# Refining a minibinder against a Natronomonas helix-turn-helix protein

The starting design is a 65-residue minibinder that holds a helix, a strand and a loop against its target, a helix-turn-helix domain-containing protein from Natronomonas.

Target sequence: MVFERAASKPDPEDVIGALDDDQCLDLLYALNEPRSVKSLSEAADVPLSTTYRKVSKLEGASLVEERTEIRAGGHHRTKYALDFDRVVLELVDGPPLGIDIVRPPEPEGRLLEMWSEVRSET

Starting binder sequence: SRRAFRRAWRVAREIIDDYLENADPDRGLRITLYNPFPPDDDDYFLVQDADGRVLYRRRRRRRRR

Predicted structure:
């Protein structure tokens, strides 16, 4: 069992760079629920190959998280979900930006997905 | 909307850039991006100075039920 969370402190420039990208923003707004890359491409109206690259960019910025969904019949599906409740960027004169991503404690991404589903039903 | 979310960032970005251009004083900024799908009345983006004063706020518009 792996409880190690990915670094929750991406480079602030990566976060800002993702937010400066309209297609990345469209993908974030399409993640009202976990989605495959194909579903994201359709929902955000972003070409599929571009969606793969932009999802990778969003993962690098710690804004989305890969989830593995196991379906009846044992097939696995890769989906992506928003990986933040809020992102706080702190800017000061001179030094590099500070960043913090606030999200629920995550023993494992699967457990968070289950808890998130229960919360949305409540 | 998607367009409102994109424009909210563009406005926030301009405010951030303007603030940093004037950054001779050590006046920190705090920028908060919220998950655009919480059930509560959260903003999309909130920009505050070091004292917590709101410099910019873009609210998520509630959908009718």
């Amino acid at each position: 069992m792996v409880f190690e969370r990915a670094a929750s402190k991406p480079d602030p420039e990566d976060v800002i760079g993702a937010l400066d990208d309209d297609q990345c923003l469209d993908l974030l707004y399409a993640l009202n629920e976990p989605r495959s890359v194909k579903s994201l491409s359709e929902a955000a109206d972003v070409p599929l190959s571009t969606t793969y690259r932009k999802v990778s960019k969003l993962e690098g910025a710690s804004l989305v998280e890969e989830r593995t969904e196991i379906r009846a019949g044992g097939h696995h599906r890769t989906k992506y979900a928003l990986d933040f409740d809020r992102v706080v960027l702190e800017l000061v004169d001179g030094p590099p930006l500070g960043i913090d991503i606030v999200r629920p404690p995550e023993p494992e991404g699967r457990l968070l997905e289950m808890w998130s589903e229960v919360r949305s039903e409540t | 909307s998607r367009r409102a979310f994109r424009r909210a960032w563009r406005v926030a970005r301009e405010i951030i850039d303007d603030y940093l251009e004037n950054a001779d004083p050590d006046r920190g900024l705090r920028i908060t991006l919220y998950n655009p799908f919480p059930p509560d009345d959260d903003d999309y983006f909130l920009v505050q100075d070091a004292d917590g004063r709101v410099l910019y706020r873009r609210r998520r518009r509630r959908r009718r039920r």

All structures and binding outcomes here are computed predictions, not measurements.

On the binder's first helix, F5 and W9 cover target L25 and nearby residues, while R6, R10 and R13 form salt bridges with target D26, D22 and D20. Binder L29, I31 and L33 pair their backbones with target L91, L89 and V87, joining the two chains in a β-sheet. The following loop places binder N35 beside target F84 and D85, and binder F37 against target Y29.

Each round mutates the parent sequence, meaning the best design so far, and is compared with it. Residues belong to the binder unless labelled as the target's.

## The helix and the paired strand

Round 1 tests I16L in the first helix, and the model rates this variant a stronger binder than the parent sequence. Isoleucine only grazes target L91, whereas leucine rests against target L97, and W9 gains contacts with target I16 and L89. Leucine branches farther from the backbone and generally suits helices better, which may help this hydrophobic face settle. I16L is carried forward.

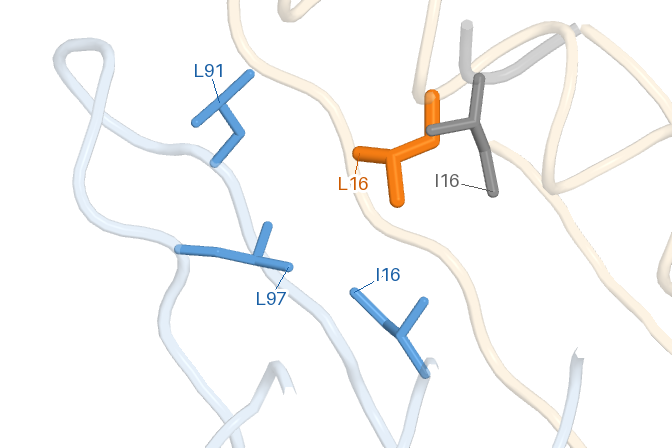
I16L beside target I16, L91 and L97, with the old side chain in gray, the new one in orange and target residues in blue. In every panel, a dashed line is a polar contact in that particular model; only those that persist from model to model count as bonds in the text.

Round 2 combines R6P and I31P, which appear in the model to hurt binding severely. Helix position 6 loses its salt bridge to target D26 and its contact with target D22, although strand position 31 keeps a backbone hydrogen bond with target L89. Proline lacks an amide hydrogen and restricts the backbone, so it could strain either the helix or the strand. Both mutations are discarded.

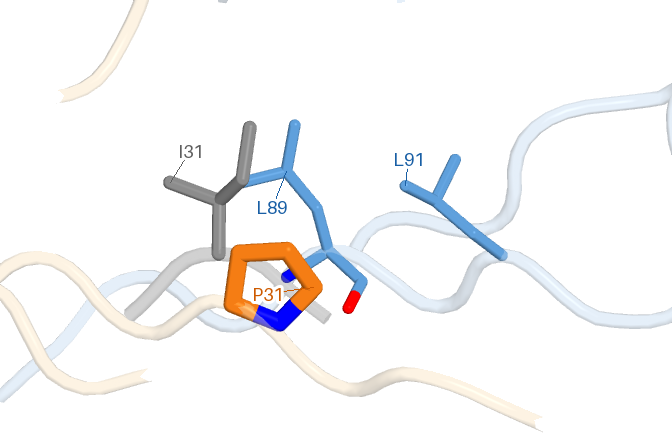
I31P with target L89 and L91.

Round 3 introduces F5L, P25A and L29Y: a worse predicted binder. The smaller L5 still meets target L25 but no longer reaches target Y29, and loop position 25 loses a marginal contact. Binder Y29 lies against target L91, while L20 and L33 lose packing. The missing ring at position 5 is one plausible cause, but the three effects cannot be separated.

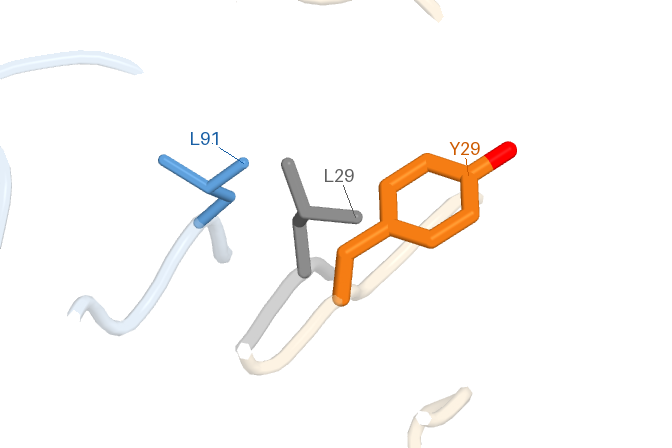
L29Y with target L91.

Round 4 makes the strand mutation Y34I, and predicted binding holds steady. Either side chain lies against target R86, so this contact does not seem to require a ring. Y44 loses its hydrogen bond to target Y29 at no evident cost. The parent sequence keeps Y34.

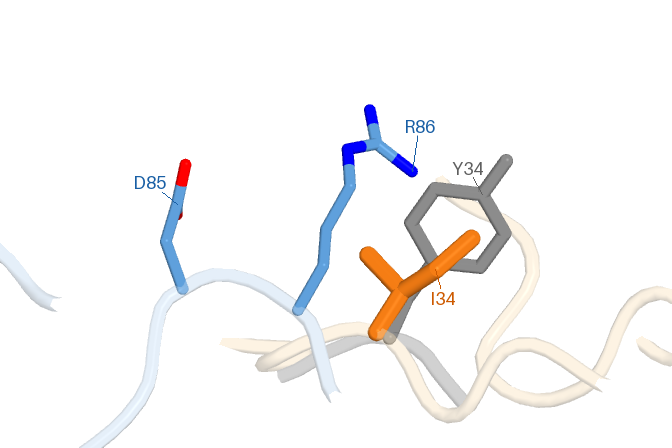
Y34I with target D85 and R86.

Round 5 tests I31V, which by the model's reckoning binds about as well as the parent sequence. The backbone hydrogen bond with target L89 persists, as expected for an exchange between two β-branched residues that suit strands. The mutation is not adopted in this round.

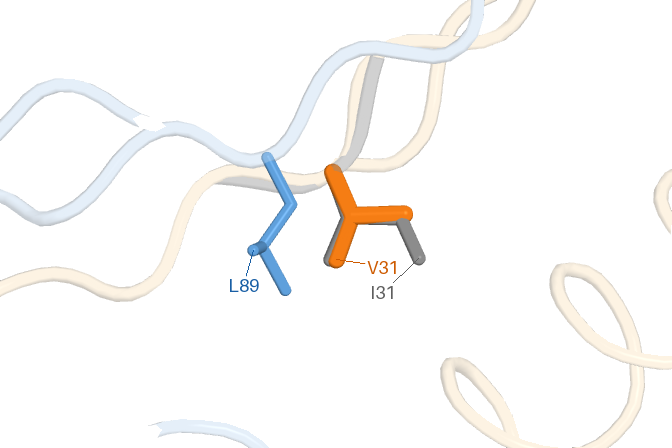
I31V with target L89.

## The strand and its flanking loops

Round 6 pairs F37Y with D40Y, and together they seem to help modelled binding. Y37 keeps the ring's contacts with target Y29, L31 and N32, gives up target L82, and adds a hydrogen bond to the backbone of target Y29. Y40 leans on target D85, where aspartate had no stable contact. The gain could come from the hydrogen bond, the added packing or the removal of a negative charge near an acidic residue. Both mutations enter the parent sequence.

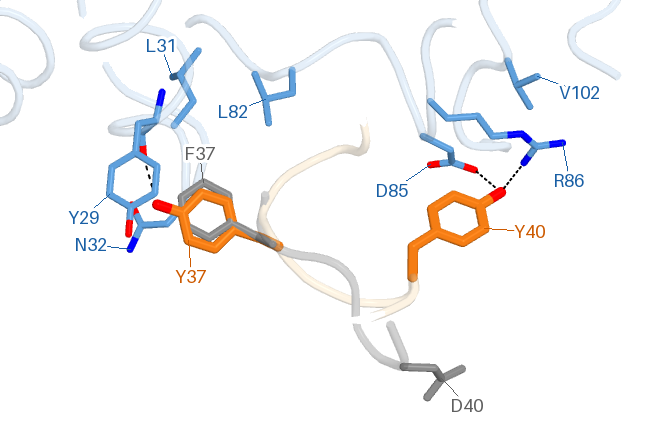
F37Y and D40Y with target residues including Y29, L31, N32, L82 and D85.

Round 7 brings D26A, L29F and I31V: a poorer binder in the prediction. Position 26 makes no lasting target contact either way, and both strand positions keep their backbone bonds. F29 even adds a contact with target L97, so the contacts do not explain the decline.

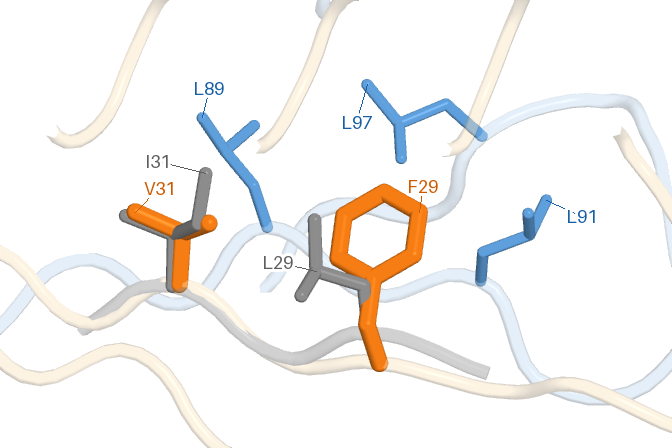
L29F and I31V with target L89, L91 and L97.

Round 8 places G28L just before the strand, and computed binding deteriorates. Leucine, like glycine, only brushes target L91 and V92. Glycine can adopt backbone angles that are costly for other residues, and the loop may need that freedom to lead into the strand. G28 stays.

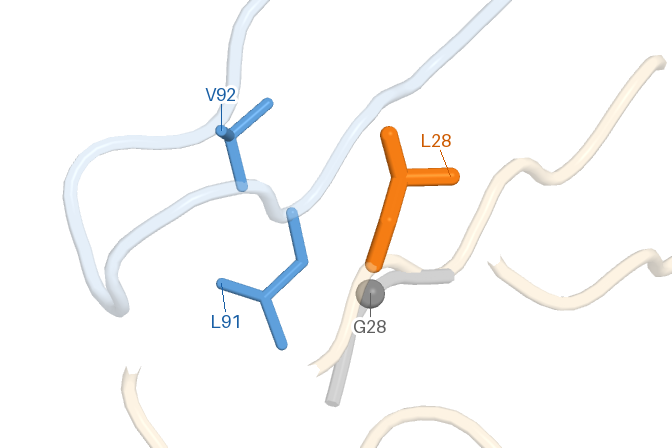
G28L with target L91 and V92.

Round 9 combines F5Y, I31V and P38S, and the variant is predicted to bind more strongly than the parent sequence. Y5 preserves the ring's packing against target L25 and Y29, and V31 preserves the strand pairing. S38 gains a hydrogen bond to target D85, where proline had no consistent partner. Since I31V alone made little difference, the benefit probably comes from one or both of the others. All three are carried forward.

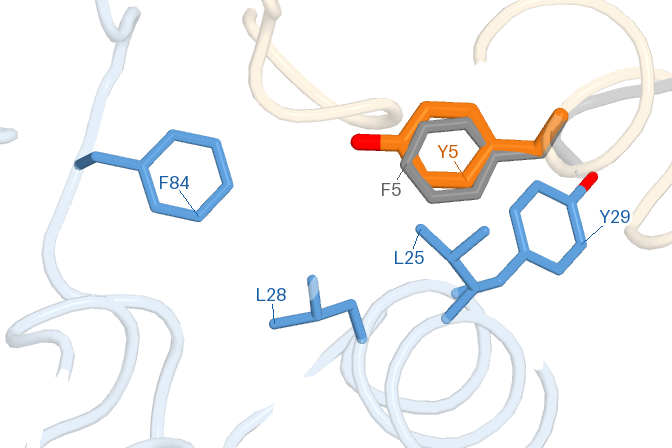
F5Y with target L25, L28, Y29 and F84.

Round 10 tries L29F with Y34I, a pair that seems to hurt predicted binding. F29 adds packing against target L91 and L97, and I34 stays against target R86, but W9 loses its packing on target D20. Y34I was neutral in an earlier parent sequence, so suspicion falls on the bulky ring at position 29.

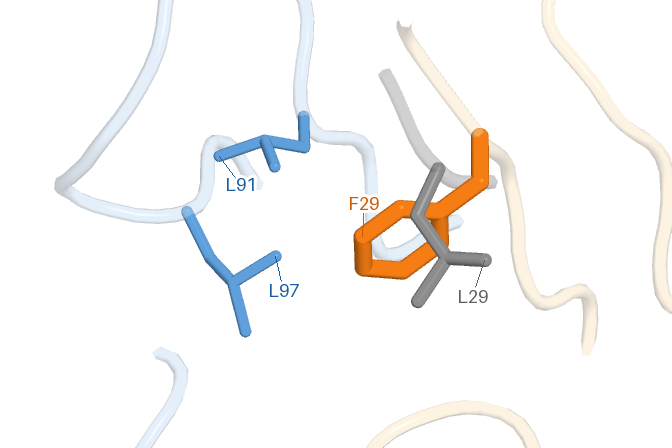
L29F with target L91 and L97.

Round 11 makes Y19F together with L29F and Y34I: again a worse binder than the parent sequence in the model. The strand contacts resemble those of round 10. Helix position 19 loses its faint touch on target L91, while L20 and Y40 come away from target L91 and D85, respectively. Every variant with a ring at position 29 has fared worse despite its local packing, although none tests that change alone.

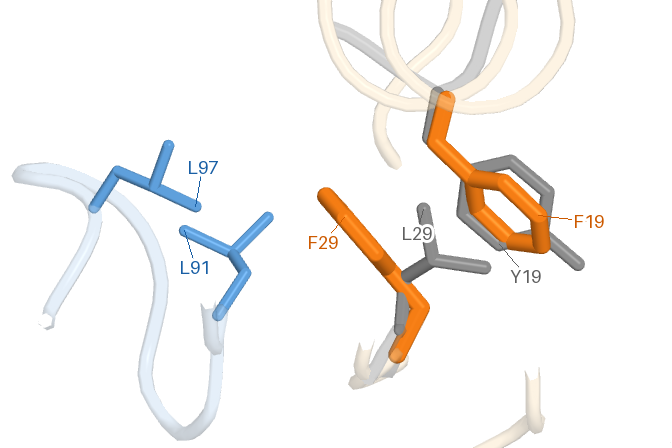
L29F and Y19F with target L91 and L97.

## Contacts with the target's aspartates

Round 12 introduces R13W, Y34K and Y40K, and predicted binding deteriorates sharply. W13 touches target I16 and D20 but cannot replace the salt bridge, and W9 also loses its hydrogen bond to target D20. K34 makes only glancing contact with target R86, which may repel it, and K40 leaves target D85 and P105. These losses may compound, and none of the mutations is kept.

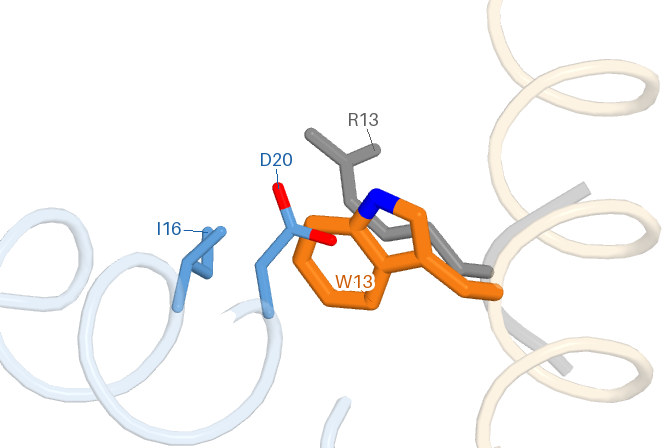
R13W with target I16 and D20.

Round 13 tests R6Y, R13K and N35S, which the model rates a weaker binder than the parent sequence. K13 retains the salt bridge with target D20, but Y6 exchanges the one with target D26 for hydrogen bonds. The shorter S35 keeps its backbone pairing with target D85 yet loses the hydrogen bond to the backbone of target F84. Positions 6 and 35 are therefore the likelier causes.

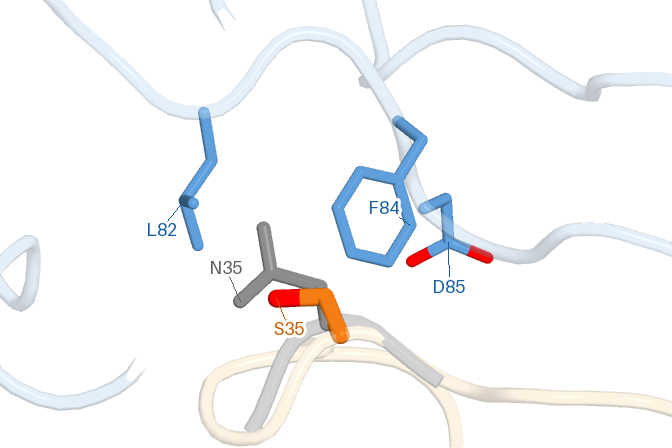
N35S with target L82, F84 and D85.

## The rim of the interface

Round 14 tests D26A alone, and it seems not to matter for predicted binding. Neither residue holds a target contact from this loop, and the parent sequence is unchanged. With D26A and I31V each neutral separately, L29F becomes the most probable cause of the decline in round 7.

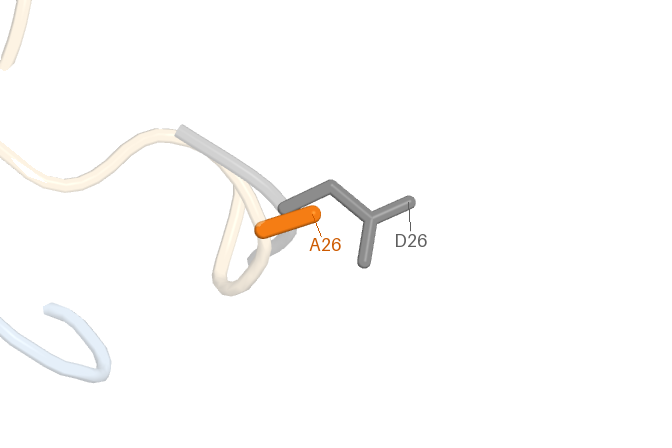
D26A, with no target residue near enough to draw.

Round 15 pairs L20E with L55H: a worse binder by computation. E20 still lies against target L91, placing a charge on a hydrophobic surface, probably at a cost in lost hydration. Position 55, in the third strand, has no stable target contact before or after, but it could act through the binder's own fold. Neither mutation is kept.

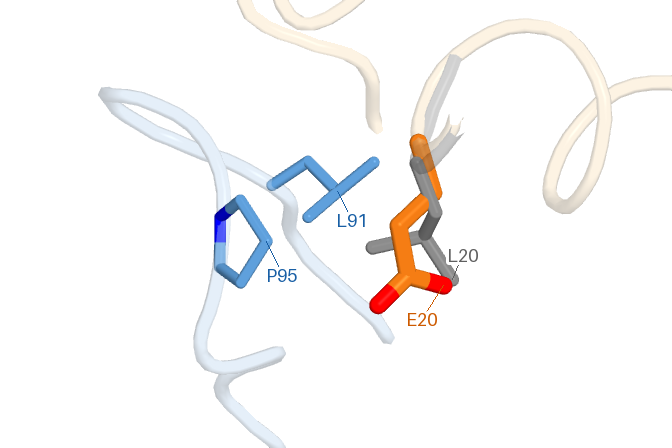
L20E with target L91 and P95, the old binder superimposed on the new pose.

Round 16 makes Y40M, and expected binding holds steady. Methionine gives up the tyrosine's contacts with target D85 and P105, so these appear dispensable. The gain in round 6 may thus owe more to F37Y or to removing D40. The parent sequence keeps Y40.

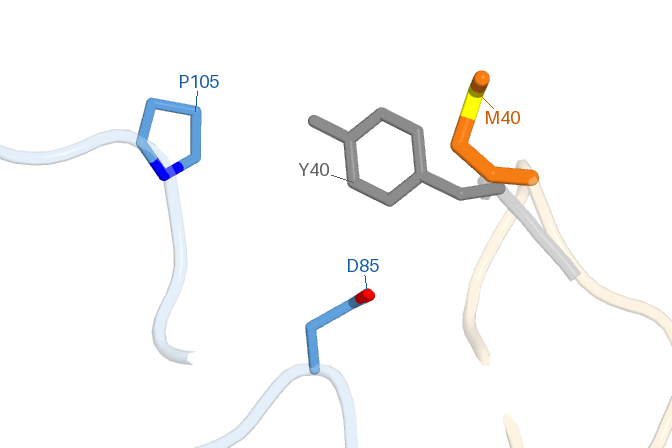
Y40M with target D85 and P105.

Round 17 tests S38V, which is modelled as a weaker binder than the parent sequence. Valine touches target D85 but has no hydroxyl to hydrogen-bond with it. This suggests that the serine's bond matters and contributed to the gain in round 9.

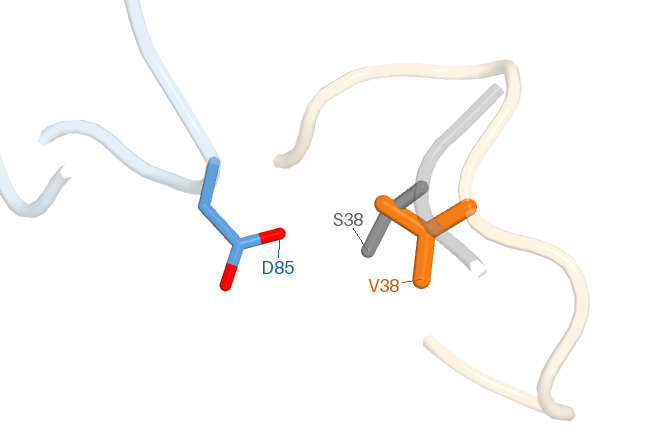
S38V with target D85.

## The whole interface

The best design is the one from round 9, carrying F5Y, I16L, I31V, F37Y, P38S and D40Y. It is predicted to bind far better than the starting design, and its interface is modelled with confidence.

Final binder sequence: SRRAYRRAWRVAREILDDYLENADPDRGLRVTLYNPYSPYDDDYFLVQDADGRVLYRRRRRRRRR

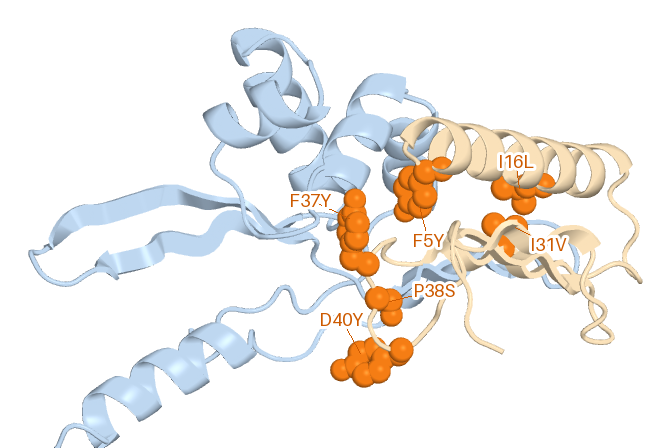
The final complex, with the target in pale blue, the binder in pale orange and side chains that differ from the start as orange spheres.

On the helix, the predictions favor an aromatic ring at position 5 against target L25 and Y29, and positive side chains at 6 and 13 facing target D26 and D20. They also favor leucines at 16 and 20 against target L97 and L91. W9 makes extensive contacts, though no round varies it.

Along the strand, they favor backbone pairing supported by leucine at 29 and isoleucine or valine at 31, alongside the unvaried L33. Position 34 accepts tyrosine or isoleucine against target R86. In the following loop, they favor hydrogen-bond donors: N35 and Y37 for the backbone of target F84 and Y29, and S38 for target D85. Position 40 accepts tyrosine or methionine.

The predictions disfavor leucine at 28 and valine at 38. On the less direct evidence of combined mutations, they also argue against proline in the helix or paired strand, rings at 29, a negative charge at 20, lysine at 34, and loss of the salt bridges to target D20 and D26.